# A minibinder for a STAS/SEC14 domain protein

The site poses a problem of mixed chemistry. Nonpolar side chains lie close to charged residues and exposed backbone, so a binder has to cover greasy surface without stranding polar groups away from water. The target is a STAS/SEC14 domain-containing protein from Candidatus Zymogenus saltonus, and the binder is a helical minibinder of 66 residues. Nothing here has been made or assayed: all structures and effects on binding are computed.

Target sequence: MKKEIAKNDLYEIYVDTTKNRTHIIYRGFWENLNDVPNLLEDHKRAMSEVKRGFTSITDISEMKTPGQDVIQLLIEMRNISNKKGQGKIARIVDKALIKIVSRRVDRESDMDLDVENFATYKEAEAWLDSFEN

Starting binder: MKKKIKDMTNEELLDYIDSAGDEKKEDPPSKKEIFEIYDTYFSRVEKGEGDETALKIAFLTILNLL

In silico complex, binder last:
């Protein structure tokens, strides 16, 4: 069962306490910090609901690229997640980007990655679930 | 010696930021340079001179590296 932490036109954040997993959707254009004034506090609330080793599904397939100040905010949020012990991240991206992202993964190595990109939620969740079974 | 990021073509910038994930590259971009590449792409897209797909790739590269 997912607990709703935040939901608005630009983002949604849920926590599944059974799987110890965050479900995040970002969408639209975030030009500056005024577009997402509560995002940092909403993220901190989500972090209070997870345990070390939590996984994440982050859907950015409908997100346009954000402005520079928003990039810095996202980095701060990632640092907070890392301190809380974030594990693997499945990121859902625009289908058009999958071929490009997949080529990069193929060229690097077959090492276990903490972050992986997918075209669909089903693939992302299956990947994360494979490490629990 | 080193070509300025603002002087690189969209293709050169994509190749440069792509090298950040390649451990065999001799001179990958620094974190500061990766942000500068993103800023450059963002500015070009705003002016109608950019490639939105390349900008999204730069965004993903930043997220994957940080």
């Amino acid at each position: 069962m997912k607990k709703e932490i935040a939901k608005n036109d630009l983002y949604e954040i849920y926590v599944d306490t059974t799987k110890n997993r965050t479900h995040i959707i970002y969408r639209g254009f975030w030009e500056n910090l005024n577009d997402v004034p509560n995002l940092l506090e909403d993220h901190k609330r989500a972090m209070s609901e997870v345990k070390r080793g939590f996984t994440s599904i982050t859907d950015i397939s409908e997100m346009k690229t954000p402005g520079q100040d928003v990039i810095q905010l996202l980095i701060e949020m990632r640092n907070i997640s890392n301190k809380k012990g974030q594990g693997k991240i499945a990121r859902i991206v625009d289908k058009a980007l999958i071929k490009i992202v997949s080529r990069r993964v193929d060229r690097e190595s077959d090492m276990d990655l903490d972050v992986e990109n997918f075209a669909t939620y089903k693939e992302a969740e299956a990947w994360l679930d494979s490490f629990e079974n | 010696m080193k070509k300025k990021i603002k002087d690189m073509t969209n293709e050169e910038l994509l190749d440069y930021i792509d090298s950040a994930g390649d451990e065999k590259k001799e001179d990958p971009p620094s974190k500061k340079e990766i942000f500068e590449i993103y800023d450059t792409y963002f500015s070009r897209v705003e002016k109608g001179e950019g490639d939105e797909t390349a900008l999204k790739i730069a965004f993903l590269t930043i997220l994957n590296l940080l």

Substitutions are always in the binder. Each design is built on the best one so far, the incumbent, and compared with it.

## Helix 3 and the rest of the binder surface

Thr53Val removes a hydroxyl from helix 3. The starting binder cannot be placed reliably on the target, so Thr53 has no known partners. Predicted binding is essentially unchanged, the placement stays uncertain, and the start remains the incumbent.

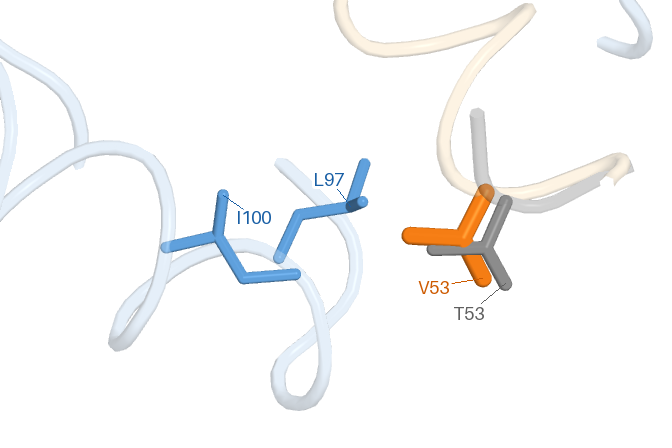
Thr53Val near target Leu97 and Ile100, with the old side chain in gray, the new one in orange and target residues in blue. Dashes in these pictures mark polar contacts in a single prediction; the text counts only contacts that most of the models share.

Ile17Trp/Thr53Tyr/Phe59Ile alters helices 1 and 3, again at positions without defined contacts. The design ranks lower and is dropped. With no dependable model of the complex, the loss cannot be assigned to any one substitution.

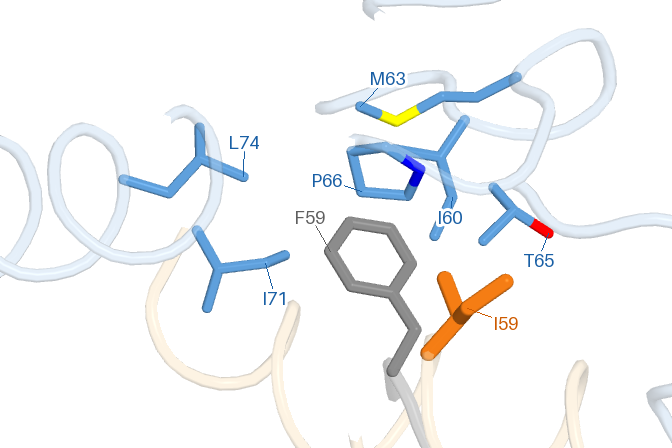
The Phe59Ile substitution, with target Ile60, Met63, Thr65, Pro66, Ile71 and Leu74.

Phe59Lys replaces a helix 3 ring, whose partners are still undefined, with a charged chain. Predicted binding is weaker. This variant also fails to dock convincingly, but the result suggests that the ring offers something lysine cannot.

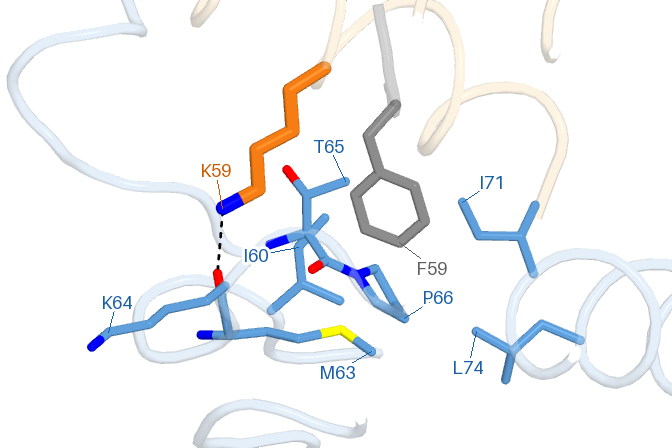
Phe59Lys beside target residues including Met63, Pro66, Ile71 and Leu74.

Thr61Glu puts an acid on helix 3, in place of a threonine with no established contact. Expected affinity holds about level and the binding mode remains unresolved, so the substitution is not kept.

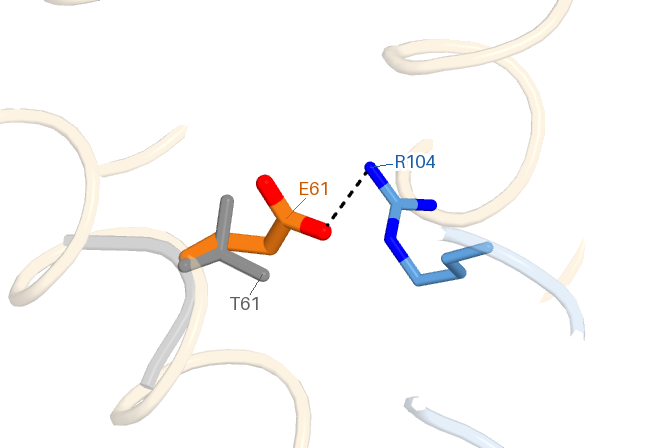
Thr61Glu and target Arg104.

Tyr38Phe takes the hydroxyl off a helix 2 tyrosine, likewise without known partners. The design ranks alongside the start and is set aside. As neither has a trustworthy placement, the tie says little about the hydroxyl's value.

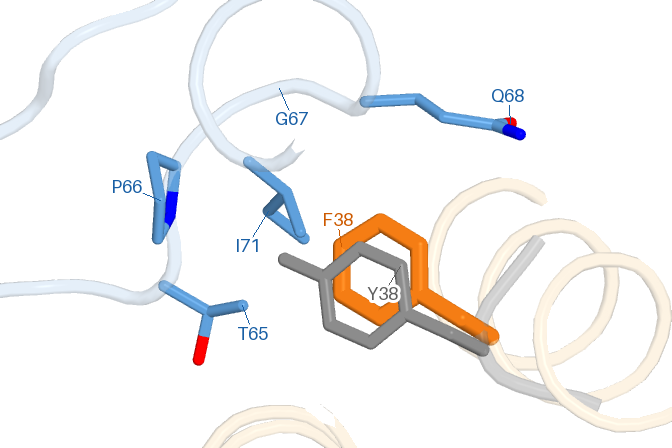
Tyr38Phe next to target Thr65, Pro66, Gly67, Gln68 and Ile71.

Glu23Lys/Thr53Phe/Thr61Lys changes one loop residue and two in helix 3, none with defined contacts. There is no clear predicted gain or loss, and the start stays the incumbent. Contacts can now be read, however: Phe53 lies against target Ala96, Leu97 and Ile100, Lys23 grazes target Glu108, and Lys61 finds no lasting partner.

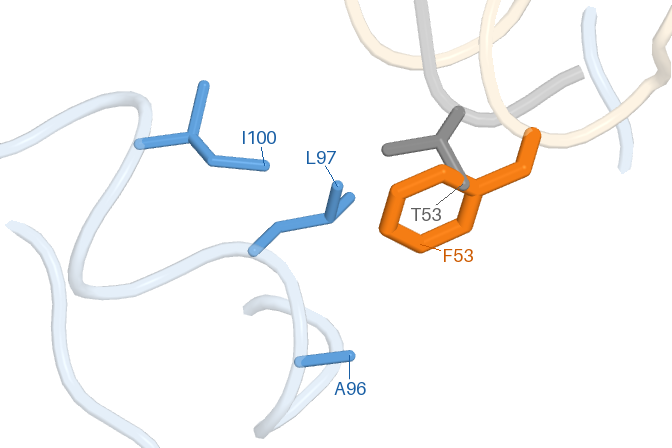
The Thr53Phe substitution, with target Ala96, Leu97 and Ile100.

## The charged rim

Asp18Glu lengthens an acidic side chain in helix 1, where the aspartate has no assignable contact. It is predicted to improve binding and becomes the incumbent, which now has a defined position on the target. Glu18 itself makes no persistent contact in this model, so the contacts do not explain the gain.

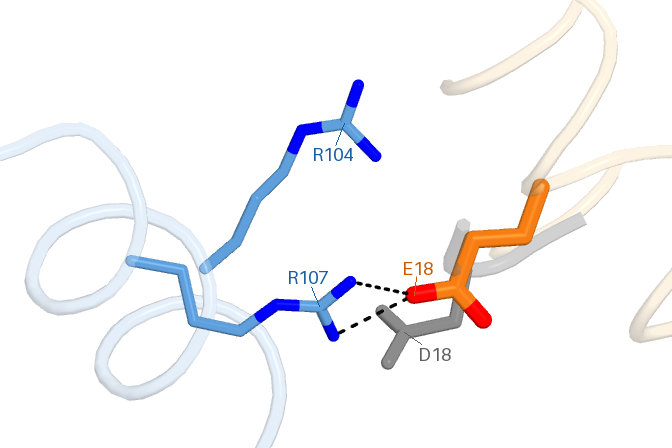
Asp18Glu with target Arg104 and Arg107.

Phe42Lys replaces a helix 2 ring that rests on target Phe29. Predicted binding is stronger, and the lysine is carried forward. It forms a salt bridge with target Glu31, which probably suits this edge of the site better than ring contact does.

The surroundings adjust too. Binder Lys56 gains packing against target Thr65, while binder Glu46 comes close to the like charge of target Glu31. Binder Tyr38, Asp39 and Phe59 lose packing against target Gly67, Gln68 and Thr65, respectively.

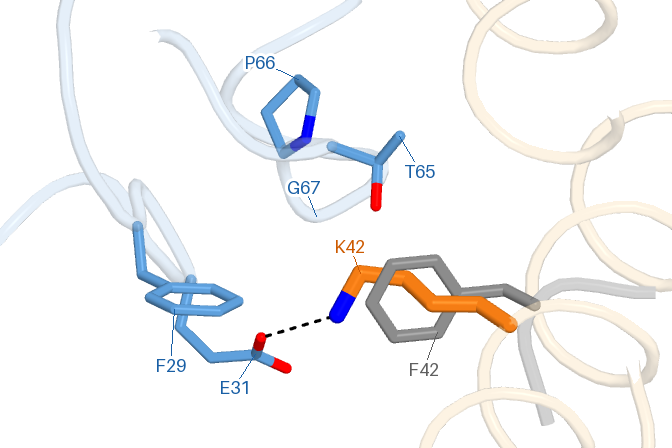
Phe42Lys among target Phe29, Glu31, Thr65, Pro66 and Gly67.

## The central face and a binder loop

Ile57Phe enlarges a helix 3 residue that touches target Leu97 and Ile100. The substitution is expected to enhance affinity and joins the incumbent. The ring keeps those contacts and extends to target Val101 and Arg104, so the likely benefit is fuller coverage of this largely nonpolar helix face.

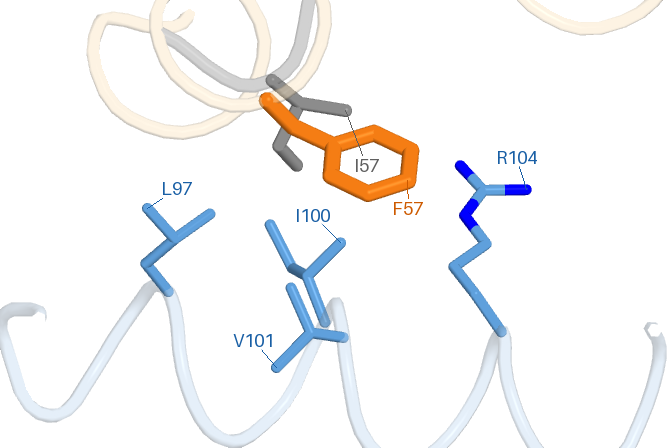
Ile57Phe against target Leu97, Ile100, Val101 and Arg104.

Ser30Thr adds a methyl group to a loop residue that has no regular contact with the target. Predicted binding hardly moves, and the incumbent stands. Thr30 also stays clear of the interface, which fits the neutral result.

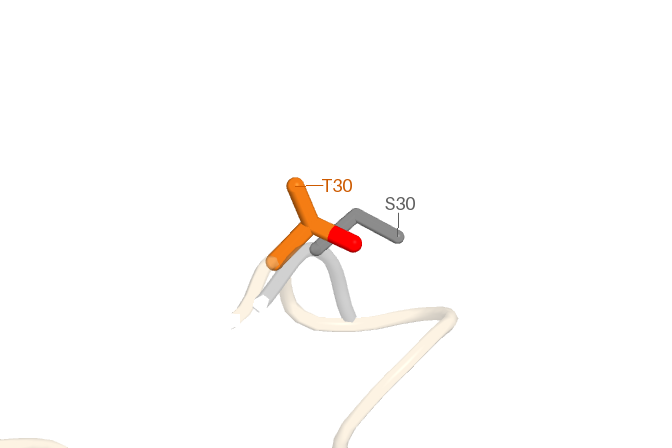
Ser30Thr, with no target residue near enough to show.

Leu55Asn puts an amide in place of a helix 3 leucine that leans on target Thr65. The result is a large predicted loss, and leucine stays. Asn55 still reaches that threonine, but the binder shifts: its Phe35 leaves target Gln72, and its Lys42 and Glu46 move away from target Glu31, breaking the salt bridge. The leucine may help hold helices 2 and 3 in position on the target.

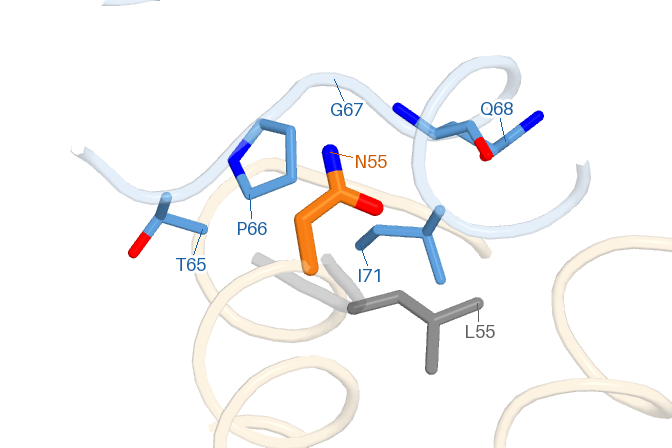
Leu55Asn with target Thr65, Pro66, Gly67, Gln68 and Ile71, the old binder overlaid on the new pose.

Leu63Ile moves the branch point of a helix 3 side chain that contacts target Leu74 and Ile75; the residue also makes a backbone hydrogen bond to target Arg78. The design ranks lower and is not retained. The hydrogen bond survives but the packing disappears, presumably because isoleucine carries its bulk too near the backbone.

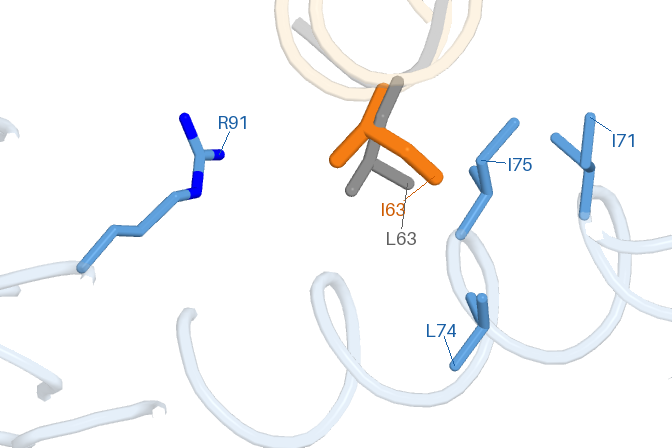
Leu63Ile near target Ile71, Leu74, Ile75 and Arg91.

Leu60Asn introduces a polar group where the binder's leucine sits against target Ile60, Arg91 and Leu97. Predicted binding is much weaker, so the incumbent is unchanged. Asn60 hydrogen-bonds to target Arg91 and Asn117. Elsewhere, binder Glu11 and Asp15 pair with target Arg104, and binder Phe35 reaches target Ile75.

Against this, the leucine's packing is gone, binder Lys42 and Glu46 leave target Glu31, and binder Lys56 stops packing against target Ile60. The new polar contacts apparently cannot repay the lost hydrophobic burial and the disturbance around it.

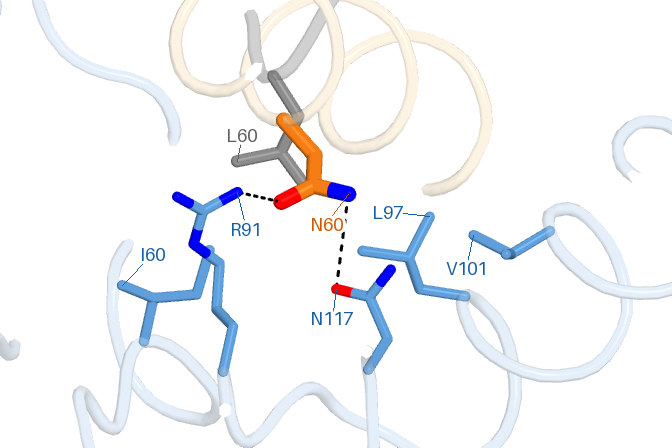
Leu60Asn among target Ile60, Arg91, Leu97, Val101 and Asn117.

Phe59Ile, this time alone, removes a ring nestled among target Met63, Pro66, Ile71 and Leu74. It is predicted to impair binding severely, and phenylalanine stays. The binder no longer has a reliable placement. Together with the earlier lysine result, this suggests that the pocket needs the size and flat shape of the ring, and that hydrophobicity alone is insufficient.

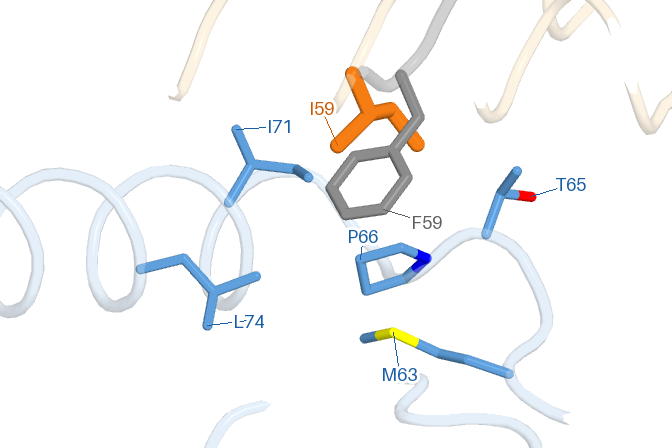
Phe59Ile with target Met63, Thr65, Pro66, Ile71 and Leu74.

## The ends of helix 3 and the flanking helices

Ser30Thr/Thr53Val/Leu63Trp combines three substitutions. Ser30 is away from the target, Thr53 touches target Ala96, Leu97 and Ile100, and Leu63 has its contacts with target Leu74, Ile75 and Arg78. The design ranks higher, and all three enter the incumbent.

Thr30 remains off the interface and Val53 keeps the threonine's partners. Trp63 preserves the backbone hydrogen bond to target Arg78 and packs against target Tyr26, Leu74 and Arg91, while binder Leu60 loses touch with that Arg91. The indole's longer reach is a plausible cause, since the other substitutions are each neutral alone. However, Trp63 is not isolated by any design, and Val53 was assessed alone only in a binder that did not dock reliably.

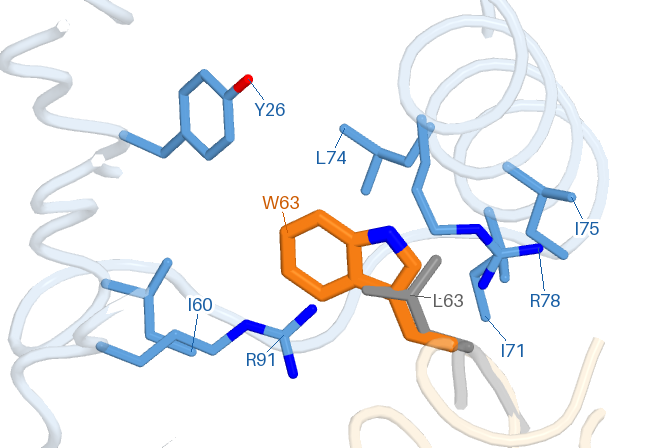
The Leu63Trp substitution, with target residues including Tyr26, Leu74, Ile75, Arg78 and Arg91.

Phe35Pro replaces a helix 2 ring that covers target Gln68, Ile71 and Gln72. It is expected to reduce affinity sharply and is discarded. Proline only brushes target Gln68. The lost surface probably matters, and proline, lacking an amide hydrogen, may also disturb the helix.

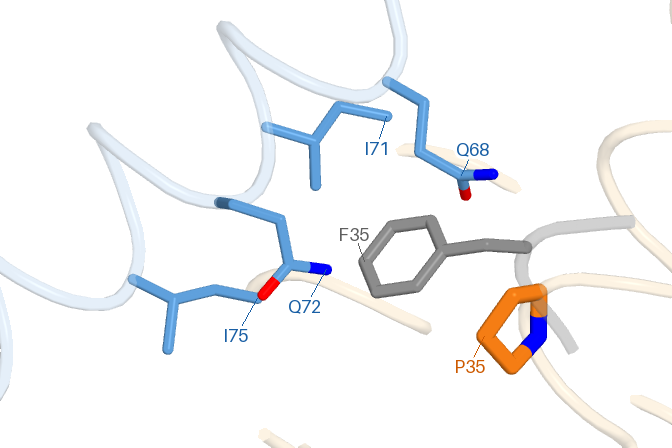
Phe35Pro opposite target Gln68, Ile71, Gln72 and Ile75.

Lys56Val shortens a helix 3 residue with several roles. The lysine hydrogen-bonds to the backbone of target Ile60 and Met63, forms a salt bridge with target Asp94, and lays its chain along target Thr65 and Leu97. Predicted binding is weaker with valine, so lysine remains. Valine retains the packing but none of the polar interactions, which points to the amino group as the valuable feature.

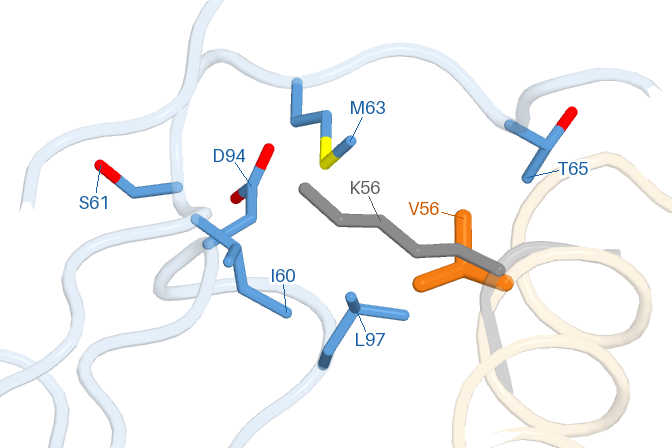
Lys56Val with target Ile60, Ser61, Met63, Thr65, Asp94 and Leu97.

Ser19Thr alters a helix 1 residue that makes no sustained contact with the target. It gives a predicted gain and is kept. Thr19 has no steady partner either, and the only other contact change is that binder Val53 leaves target Ile100. The contacts offer no explanation for the improvement.

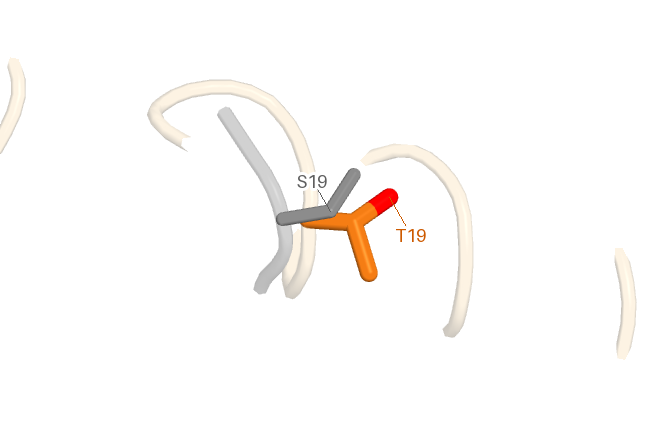
Ser19Thr, with no target residue within drawing range.

## The assembled interface

The best design carries Asp18Glu/Ser19Thr/Ser30Thr/Phe42Lys/Thr53Val/Ile57Phe/Leu63Trp. It ranks far above the start, and its interface is predicted with confidence.

Its sequence: MKKKIKDMTNEELLDYIETAGDEKKEDPPTKKEIFEIYDTYKSRVEKGEGDEVALKFAFLTIWNLL

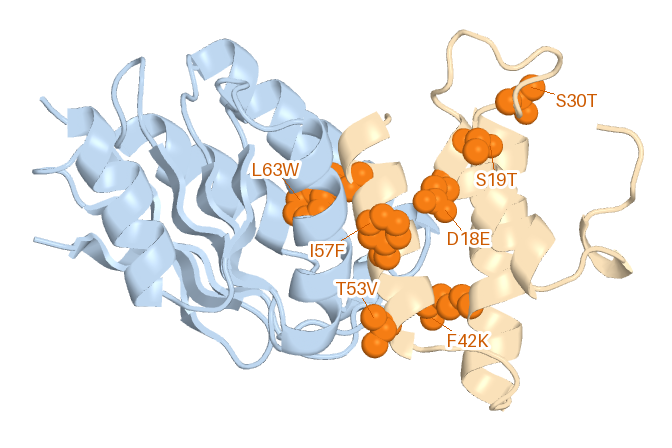
The whole final complex, with the target in pale blue, the binder in pale orange and side chains that differ from the start as orange spheres.

The predictions favor a binder whose helix 3 presents large nonpolar side chains. Phe59 fills the pocket around target Met63, Pro66, Ile71 and Leu74, Leu60 covers target Ile60 and Leu97, and Phe57 spans the target helix from Leu97 to Arg104. Leu55 rests on target Thr65, and Phe35 adds cover from helix 2. Trp63, favored as part of a combination, ends up against target Leu74, Ile75 and Arg91.

Charge is favored where it has a partner: Lys56 for target Asp94 and the nearby backbone, Lys42 for target Glu31, and Glu18, which in the final model pairs with target Arg104. That model also has hydrogen bonds from binder Tyr38, Asp39 and Asn64 to the target's Pro66 backbone, Gln68 and Arg91, respectively, though their value is not established.

The predictions argue against asparagine at binder positions 55 and 60, isoleucine or lysine at 59, isoleucine at 63, valine at 56 and proline at 35. They favor keeping the nonpolar core well filled, even over substitutions that would offer new hydrogen bonds.